# Tuning a minibinder against a hemerythrin-like protein

The target is a hemerythrin-like domain-containing protein from leotiomyceta: MAPATGTTSGPWADGPWPLIETPSKTQDISKHEALYIANEMAFAHNAMLRGLNALYLQAEQITESQDIADYLVFLRSWAGWVSHHHTLEEEQMFPQFEGVMKKPNFLEGNVNEHHAFQPILKQLLAYGTDTKPIEYNASTVCSLIEQMAPSFREHLANEITSLMSMEPYDGPALLKVYKDCEAEAGKQDKNVIPPMVLGLRDITFEGGNQWPAMPPFSTHFVHYLFARKHAGAWRFLPSDTWGNPRPLAFGKP

The starting design is a 65-residue minibinder: SYKKYLRKEIRELVDQFFKAAGNTSEKQKAGLIEFLLPDENYSEQELEDIAAYMKILLEELKAAN

The site on the target is largely hydrophobic. A loop from Ala213 to Phe217 leads into a helical stretch carrying Ser218, His220, Phe221, Val222, Tyr224, Leu225 and Phe226, with Lys190 and Pro194 nearby. The binder meets this surface with three helices and a loop.

All structures and binding effects described here are computed, with no laboratory measurement behind them. Each round compares a variant with the reference, the best design so far.

## Round 1: F35M

Binder Phe35, on helix 2, nestles among target Lys190, Pro194, Met214, Ser218, Val222 and Phe226, and its backbone hydrogen-bonds to Lys190. With the reference as the baseline, F35M sharply lowers predicted affinity. No reliable pose emerges, perhaps because a flexible methionine cannot fill this hollow as a flat ring does.

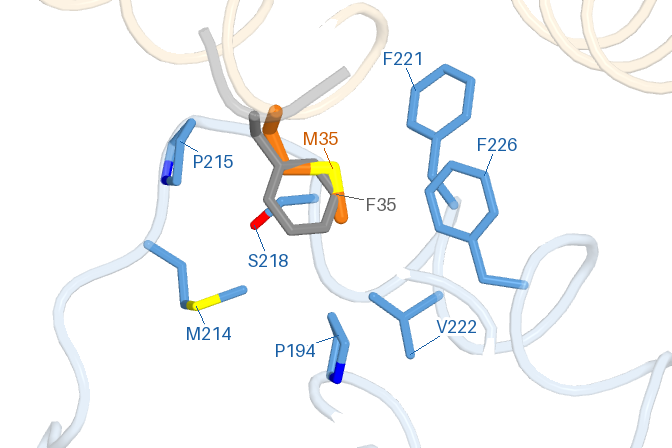
F35M, with the old side chain gray, the new one orange, and target residues including Pro194, Met214 and Val222 blue. Dashes in these pictures mark polar contacts in a single prediction; the text goes by what most predictions agree on, which may be fewer bonds.

## Round 2: L36F

Binder Leu36, also on helix 2, rests against target Phe221 and Phe226. Once L36F is made, the modelled interaction is severely undermined. The binder's placement becomes uncertain. Phenylalanine is still hydrophobic, so size or shape is the likely problem.

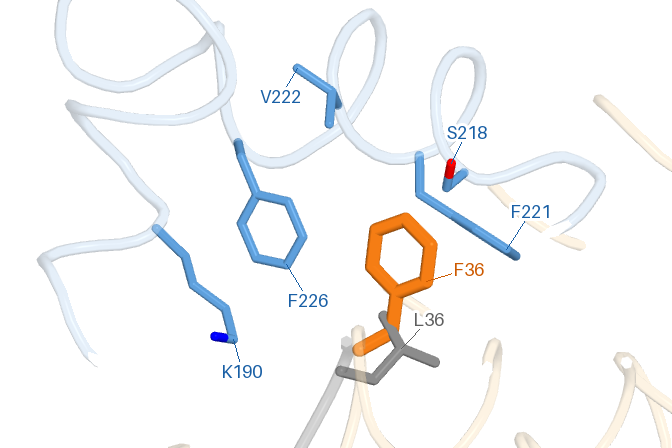
L36F beside target Phe221, Val222 and Phe226.

## Round 3: L36E

Glutamate now replaces the same binder leucine beside target Phe221 and Phe226. The way I see it, L36E is a large loss for predicted binding. There is no dependable pose to inspect, but burying a carboxylate against aromatic rings is generally costly.

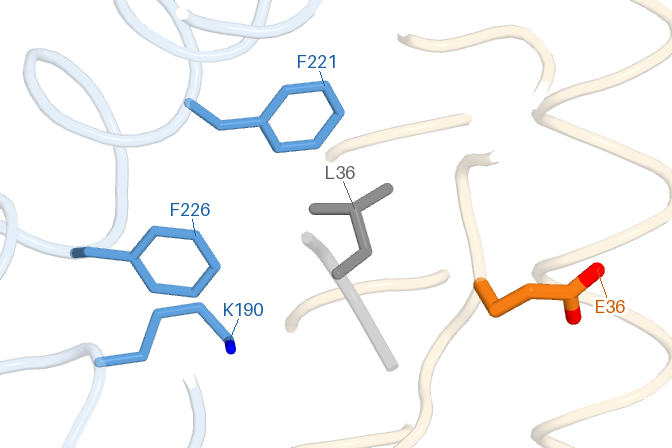
L36E laid onto the reference pose, with target Lys190, Phe221 and Phe226.

## Round 4: I50F

Binder Ile50, on helix 3, touches target Phe226. Variant I50F is predicted to behave as a badly compromised binder. It finds no convincing pose, which suggests that the longer, rigid ring does not fit where isoleucine does.

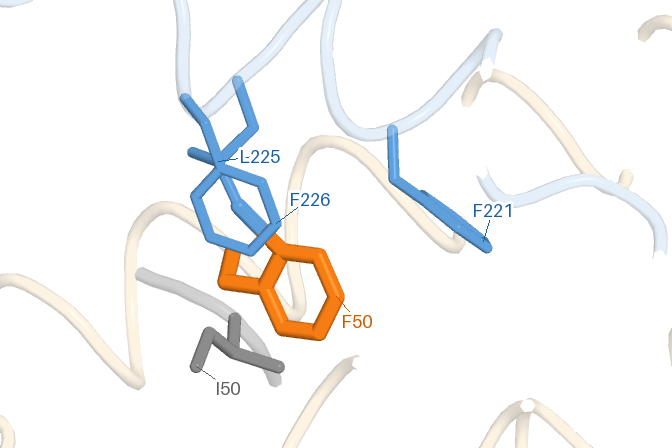
I50F near target Phe221, Leu225 and Phe226.

## Round 5: L36Y

Tyrosine takes the place of binder Leu36 against target Phe221 and Phe226. In the L36Y variant, predicted recognition is far poorer than in the reference. The pose is unresolved. Taken with L36F and L36E, this points to a need for a moderately sized aliphatic side chain.

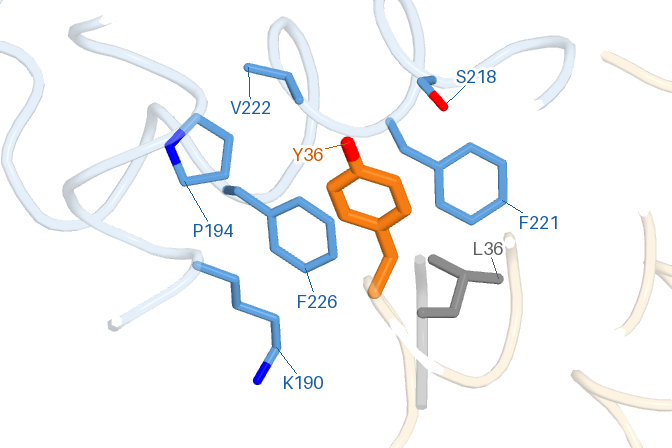
L36Y among target Lys190, Phe221 and Phe226.

## Round 6: F35H and Y53W

Binder Phe35 becomes histidine in its hollow, while helix 3's Tyr53, which lies against target Phe221, Tyr224 and Leu225, becomes tryptophan. The predicted consequence is greatly weakened binding. No trustworthy pose remains. Histidine's polarity or tryptophan's bulk could be responsible, and a paired change cannot separate them.

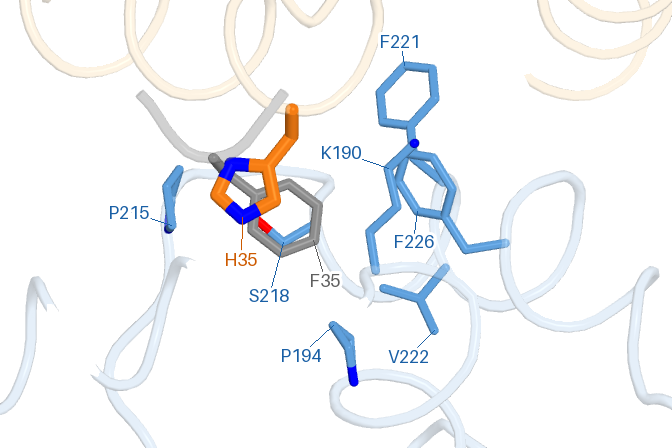
F35H with target Pro194, Val222 and Phe226.

## Round 7: F35S and L36Y

These mutations alter binder neighbors Phe35 and Leu36, which both touch target Phe226. Against the reference baseline, the pair greatly lowers computed affinity. The binder has no settled placement. L36Y is damaging alone, so the cost of serine is unknown, though it probably leaves a cavity.

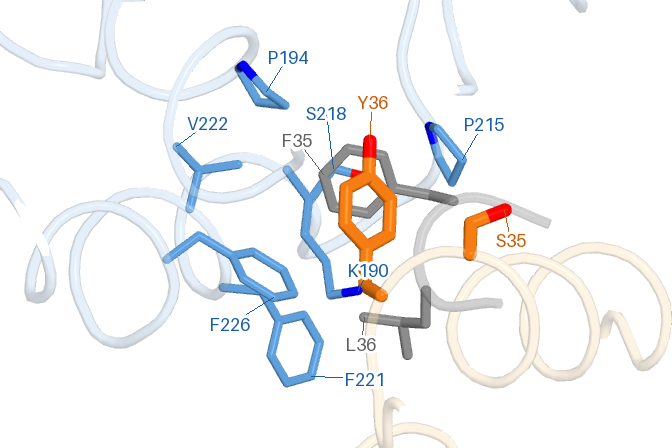
F35S and L36Y near target Phe221, Val222 and Phe226.

## Round 8: N41E

Binder Asn41 sits in a loop and makes no lasting contact with the target. Once N41E is made, the predicted interaction is roughly preserved. Glu41 is similarly unengaged. Binder Glu46 gains a hydrogen bond to target Asn191, while binder Phe35 loses its bond to target Lys190 and binder Tyr53 leaves target Leu225. These shifts may cancel out, and the mutation is not kept.

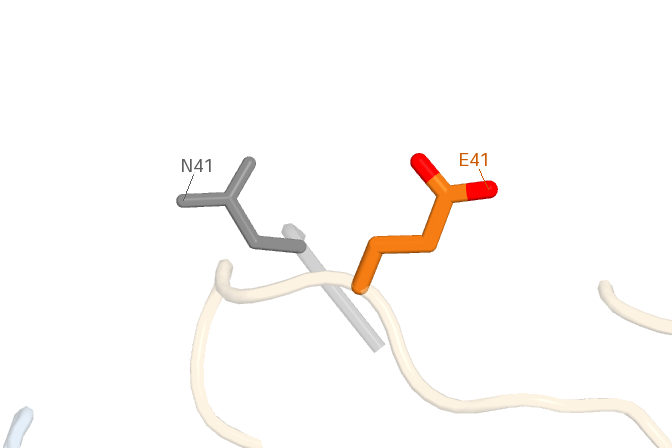
N41E, with no target residue close enough to draw.

## Round 9: L32M and L57M

Binder Leu32, on helix 2, touches target Ser218 and Phe221, and binder Leu57 reaches the same ring from helix 3. As I read the prediction, making both methionine is a loss for binding. The pose is uncertain, so contacts cannot show which mutation matters.

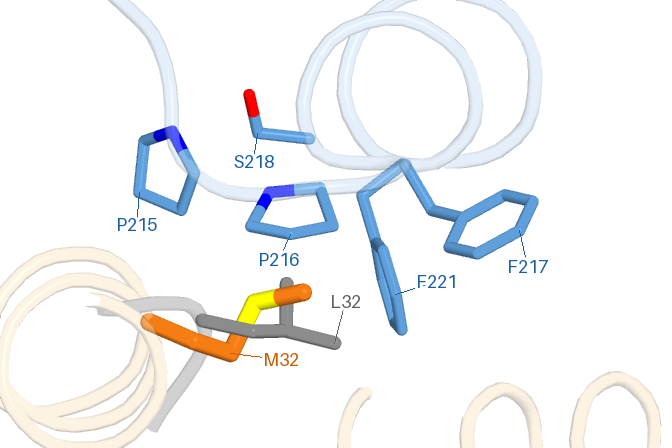
L32M beside target Phe217, Ser218 and Phe221.

## Round 10: L36Y and P38H

Binder Leu36, beside target Phe221 and Phe226, changes together with the binder's loop residue Pro38, which grazes target Gly186 and Lys190. The variant behaves as a severely compromised binder in the prediction. It lacks a credible pose, as L36Y alone does, so it says little about histidine.

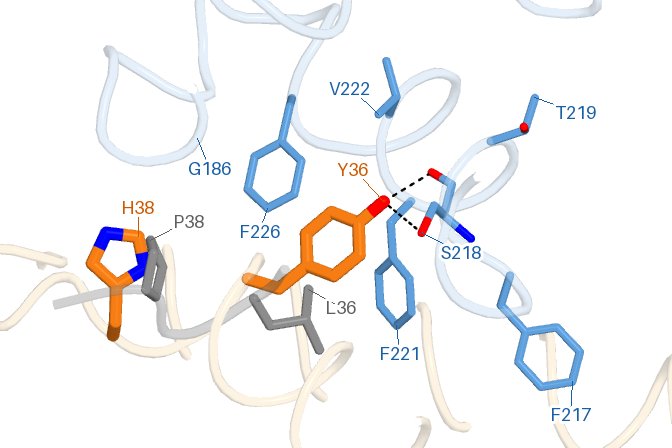
L36Y and P38H with target Gly186, Phe221 and Phe226.

## Round 11: G31Q

Binder Gly31, on helix 2, only brushes target Pro215. In the G31Q variant, predicted recognition about equals that of the reference. Glutamine does lean on Pro215, so there seems to be room here, but an added contact need not bring a gain. The starting design remains the reference.

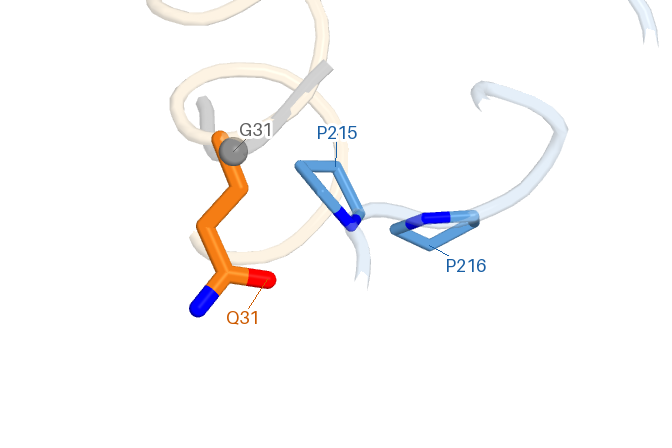
G31Q next to target Pro215 and Pro216.

## Round 12: F17I

Binder Phe17, on helix 1, meets the ring of target Phe217. The computed consequence of F17I is greatly strengthened binding. Isoleucine keeps that contact, binder Leu57 and Leu61 now join it, and binder Tyr53 reaches target His220. The smaller side chain plausibly lets the target's ring settle closer to helix 3. This variant becomes the reference.

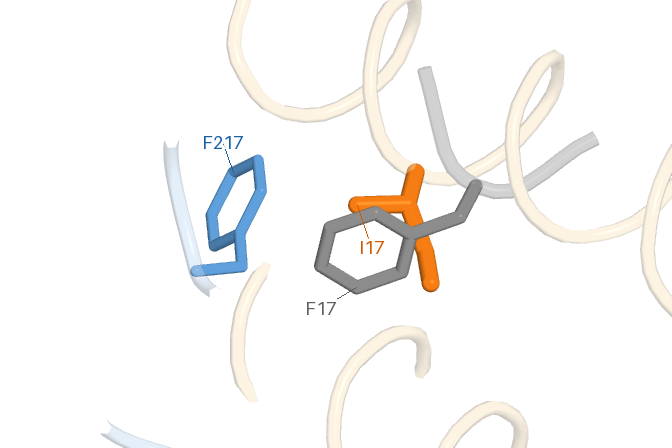
F17I against target Phe217.

## Round 13: L32M

In the new reference, binder Leu32 contacts target Phe217, Ser218 and Phe221. From this baseline, L32M sharply lowers predicted affinity. Methionine picks up target Pro215 and Pro216 but loses Ser218. Leucine's compact, branched shape may fit better than a longer chain that reaches along the loop.

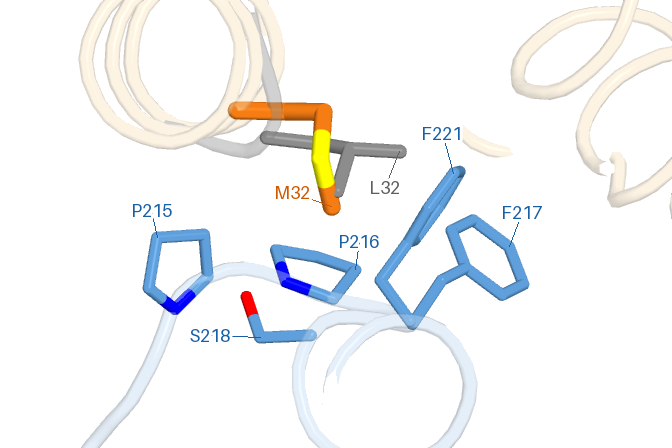
L32M with target Pro215, Pro216, Phe217 and Phe221.

## Round 14: L36K and I50A

Binder Leu36 covers target Phe221 and Phe226, while binder Ile50 covers target Leu225 and Phe226. Once L36K and I50A are made, the modelled interaction is badly undermined. The binder adopts a different pose, with the lysine on target Phe217 and His220 and the alanine on Phe217. Adding charge while removing hydrophobic bulk probably dismantles the original patch.

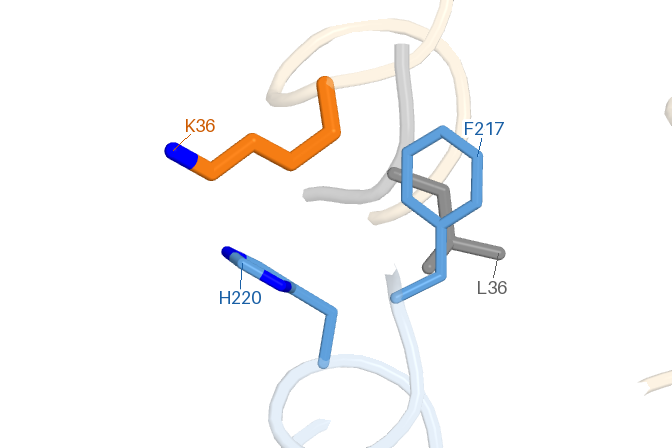
L36K near target Phe217 and His220, with the old binder laid onto the new pose.

## Round 15: G31F and L57M

Binder Gly31 skims target Pro215, and binder Leu57 rests on target Phe217. The way I see it, G31F with L57M is a gain for predicted binding. The phenylalanine spreads over target Ala213, Met214 and Pro215, and the methionine spans target Phe217 and Phe221. Contacts around target Lys190 rearrange, including a new hydrogen bond from binder Leu36's backbone, while binder Leu32 and Leu61 leave target Phe217.

Broader hydrophobic coverage may explain the gain, although neither mutation is tested alone. Both enter the reference.

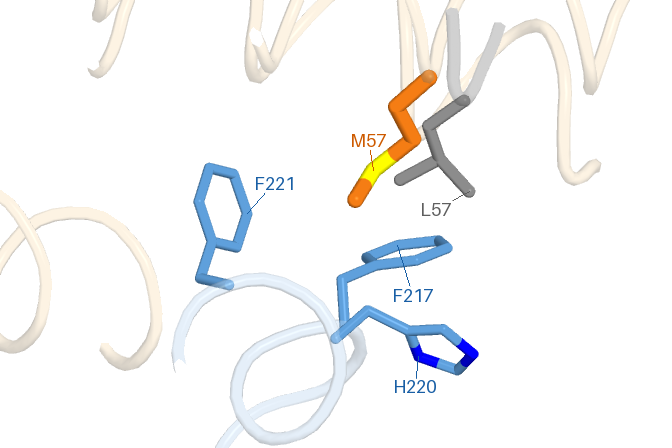
L57M beside target Phe217, His220 and Phe221.

## Round 16: D49Y and M54W

On binder helix 3, Asp49 lightly touches target Leu225, and Met54 sits against target Phe221. Variant D49Y/M54W is expected to be a heavily compromised binder. No reliable pose forms. Either large ring could crowd the target's helix.

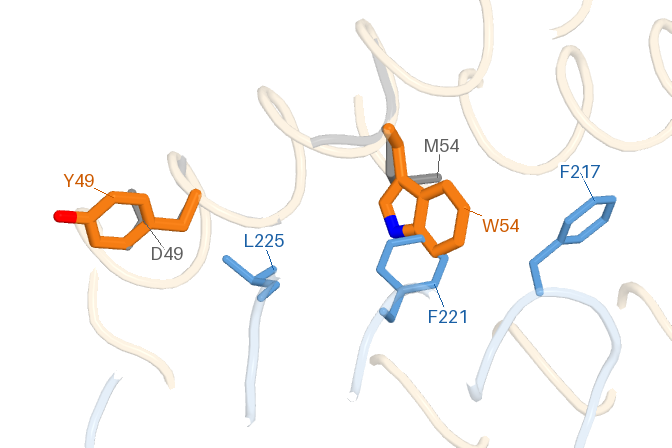
M54W and D49Y laid onto the reference pose, with target Phe217, Phe221 and Leu225.

## Round 17: M54F

Binder Met54, facing target Phe221, now changes alone. In the M54F variant, computed recognition is far poorer than in the reference. The new ring still touches Phe221, but binder Ala21 loses target Phe217, and target Lys190 loses both its hydrogen bond to binder Leu36 and its contact with binder Tyr42. The extra bulk may prop the surfaces apart.

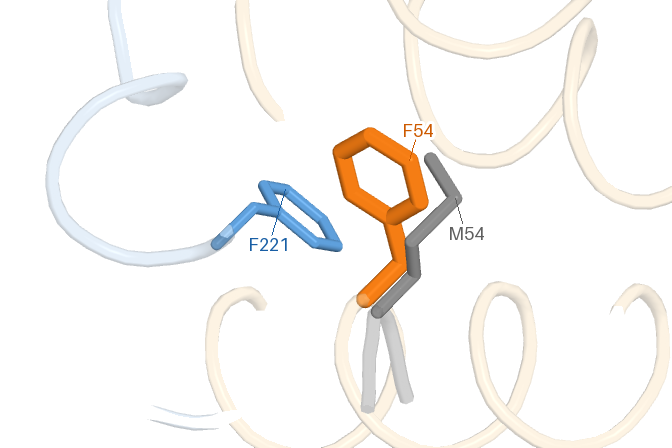
M54F against target Phe221.

## Round 18: M54A

Alanine replaces binder Met54 opposite target Phe221. The predicted consequence is strengthened binding. Alanine still reaches that ring, binder Leu32 regains target Phe217, and binder Phe35 again presses against target Lys190, although binder Leu36 loses its backbone hydrogen bond. Given the results with larger residues, a small side chain probably permits a closer fit. The mutation is kept.

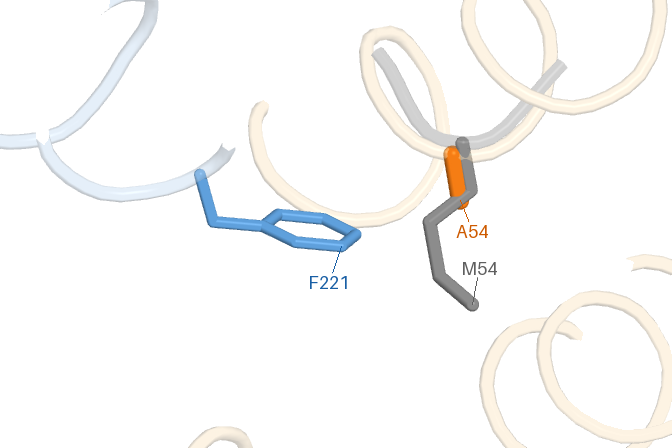
M54A against target Phe221.

## The final design and what the target wants

The best design in the series carries F17I, G31F, M54A and L57M: SYKKYLRKEIRELVDQIFKAAGNTSEKQKAFLIEFLLPDENYSEQELEDIAAYAKIMLEELKAAN

Its interface is modelled with confidence, and it is predicted to bind far better than the starting design.

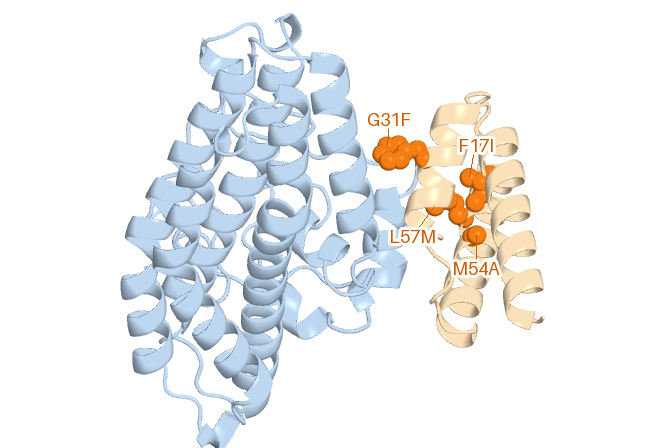
The final complex, with the target pale blue, the binder pale orange, and side chains that differ from the start as orange spheres.

The predictions favor a hydrophobic face with closely matched side-chain sizes. On binder helix 2, Phe35 fills the hollow by target Pro194, Met214 and Val222, while leucines suit positions 32 and 36. On helix 3, Ile50 and Tyr53 cover the target's helical stretch.

Target Phe217 and Phe221 appear to need room, favoring isoleucine over phenylalanine at binder position 17 and alanine at 54. Binder Phe31, lying over the target's loop, and Met57, bridging those two rings, are favored as a pair.

The predictions disfavor methionine at binder positions 32 and 35, aromatic rings at 36, 50 and 54, and charge at 36. Every variant that replaces binder Phe35 fares much worse, while the polar substitutions at 31 and 41 make little difference.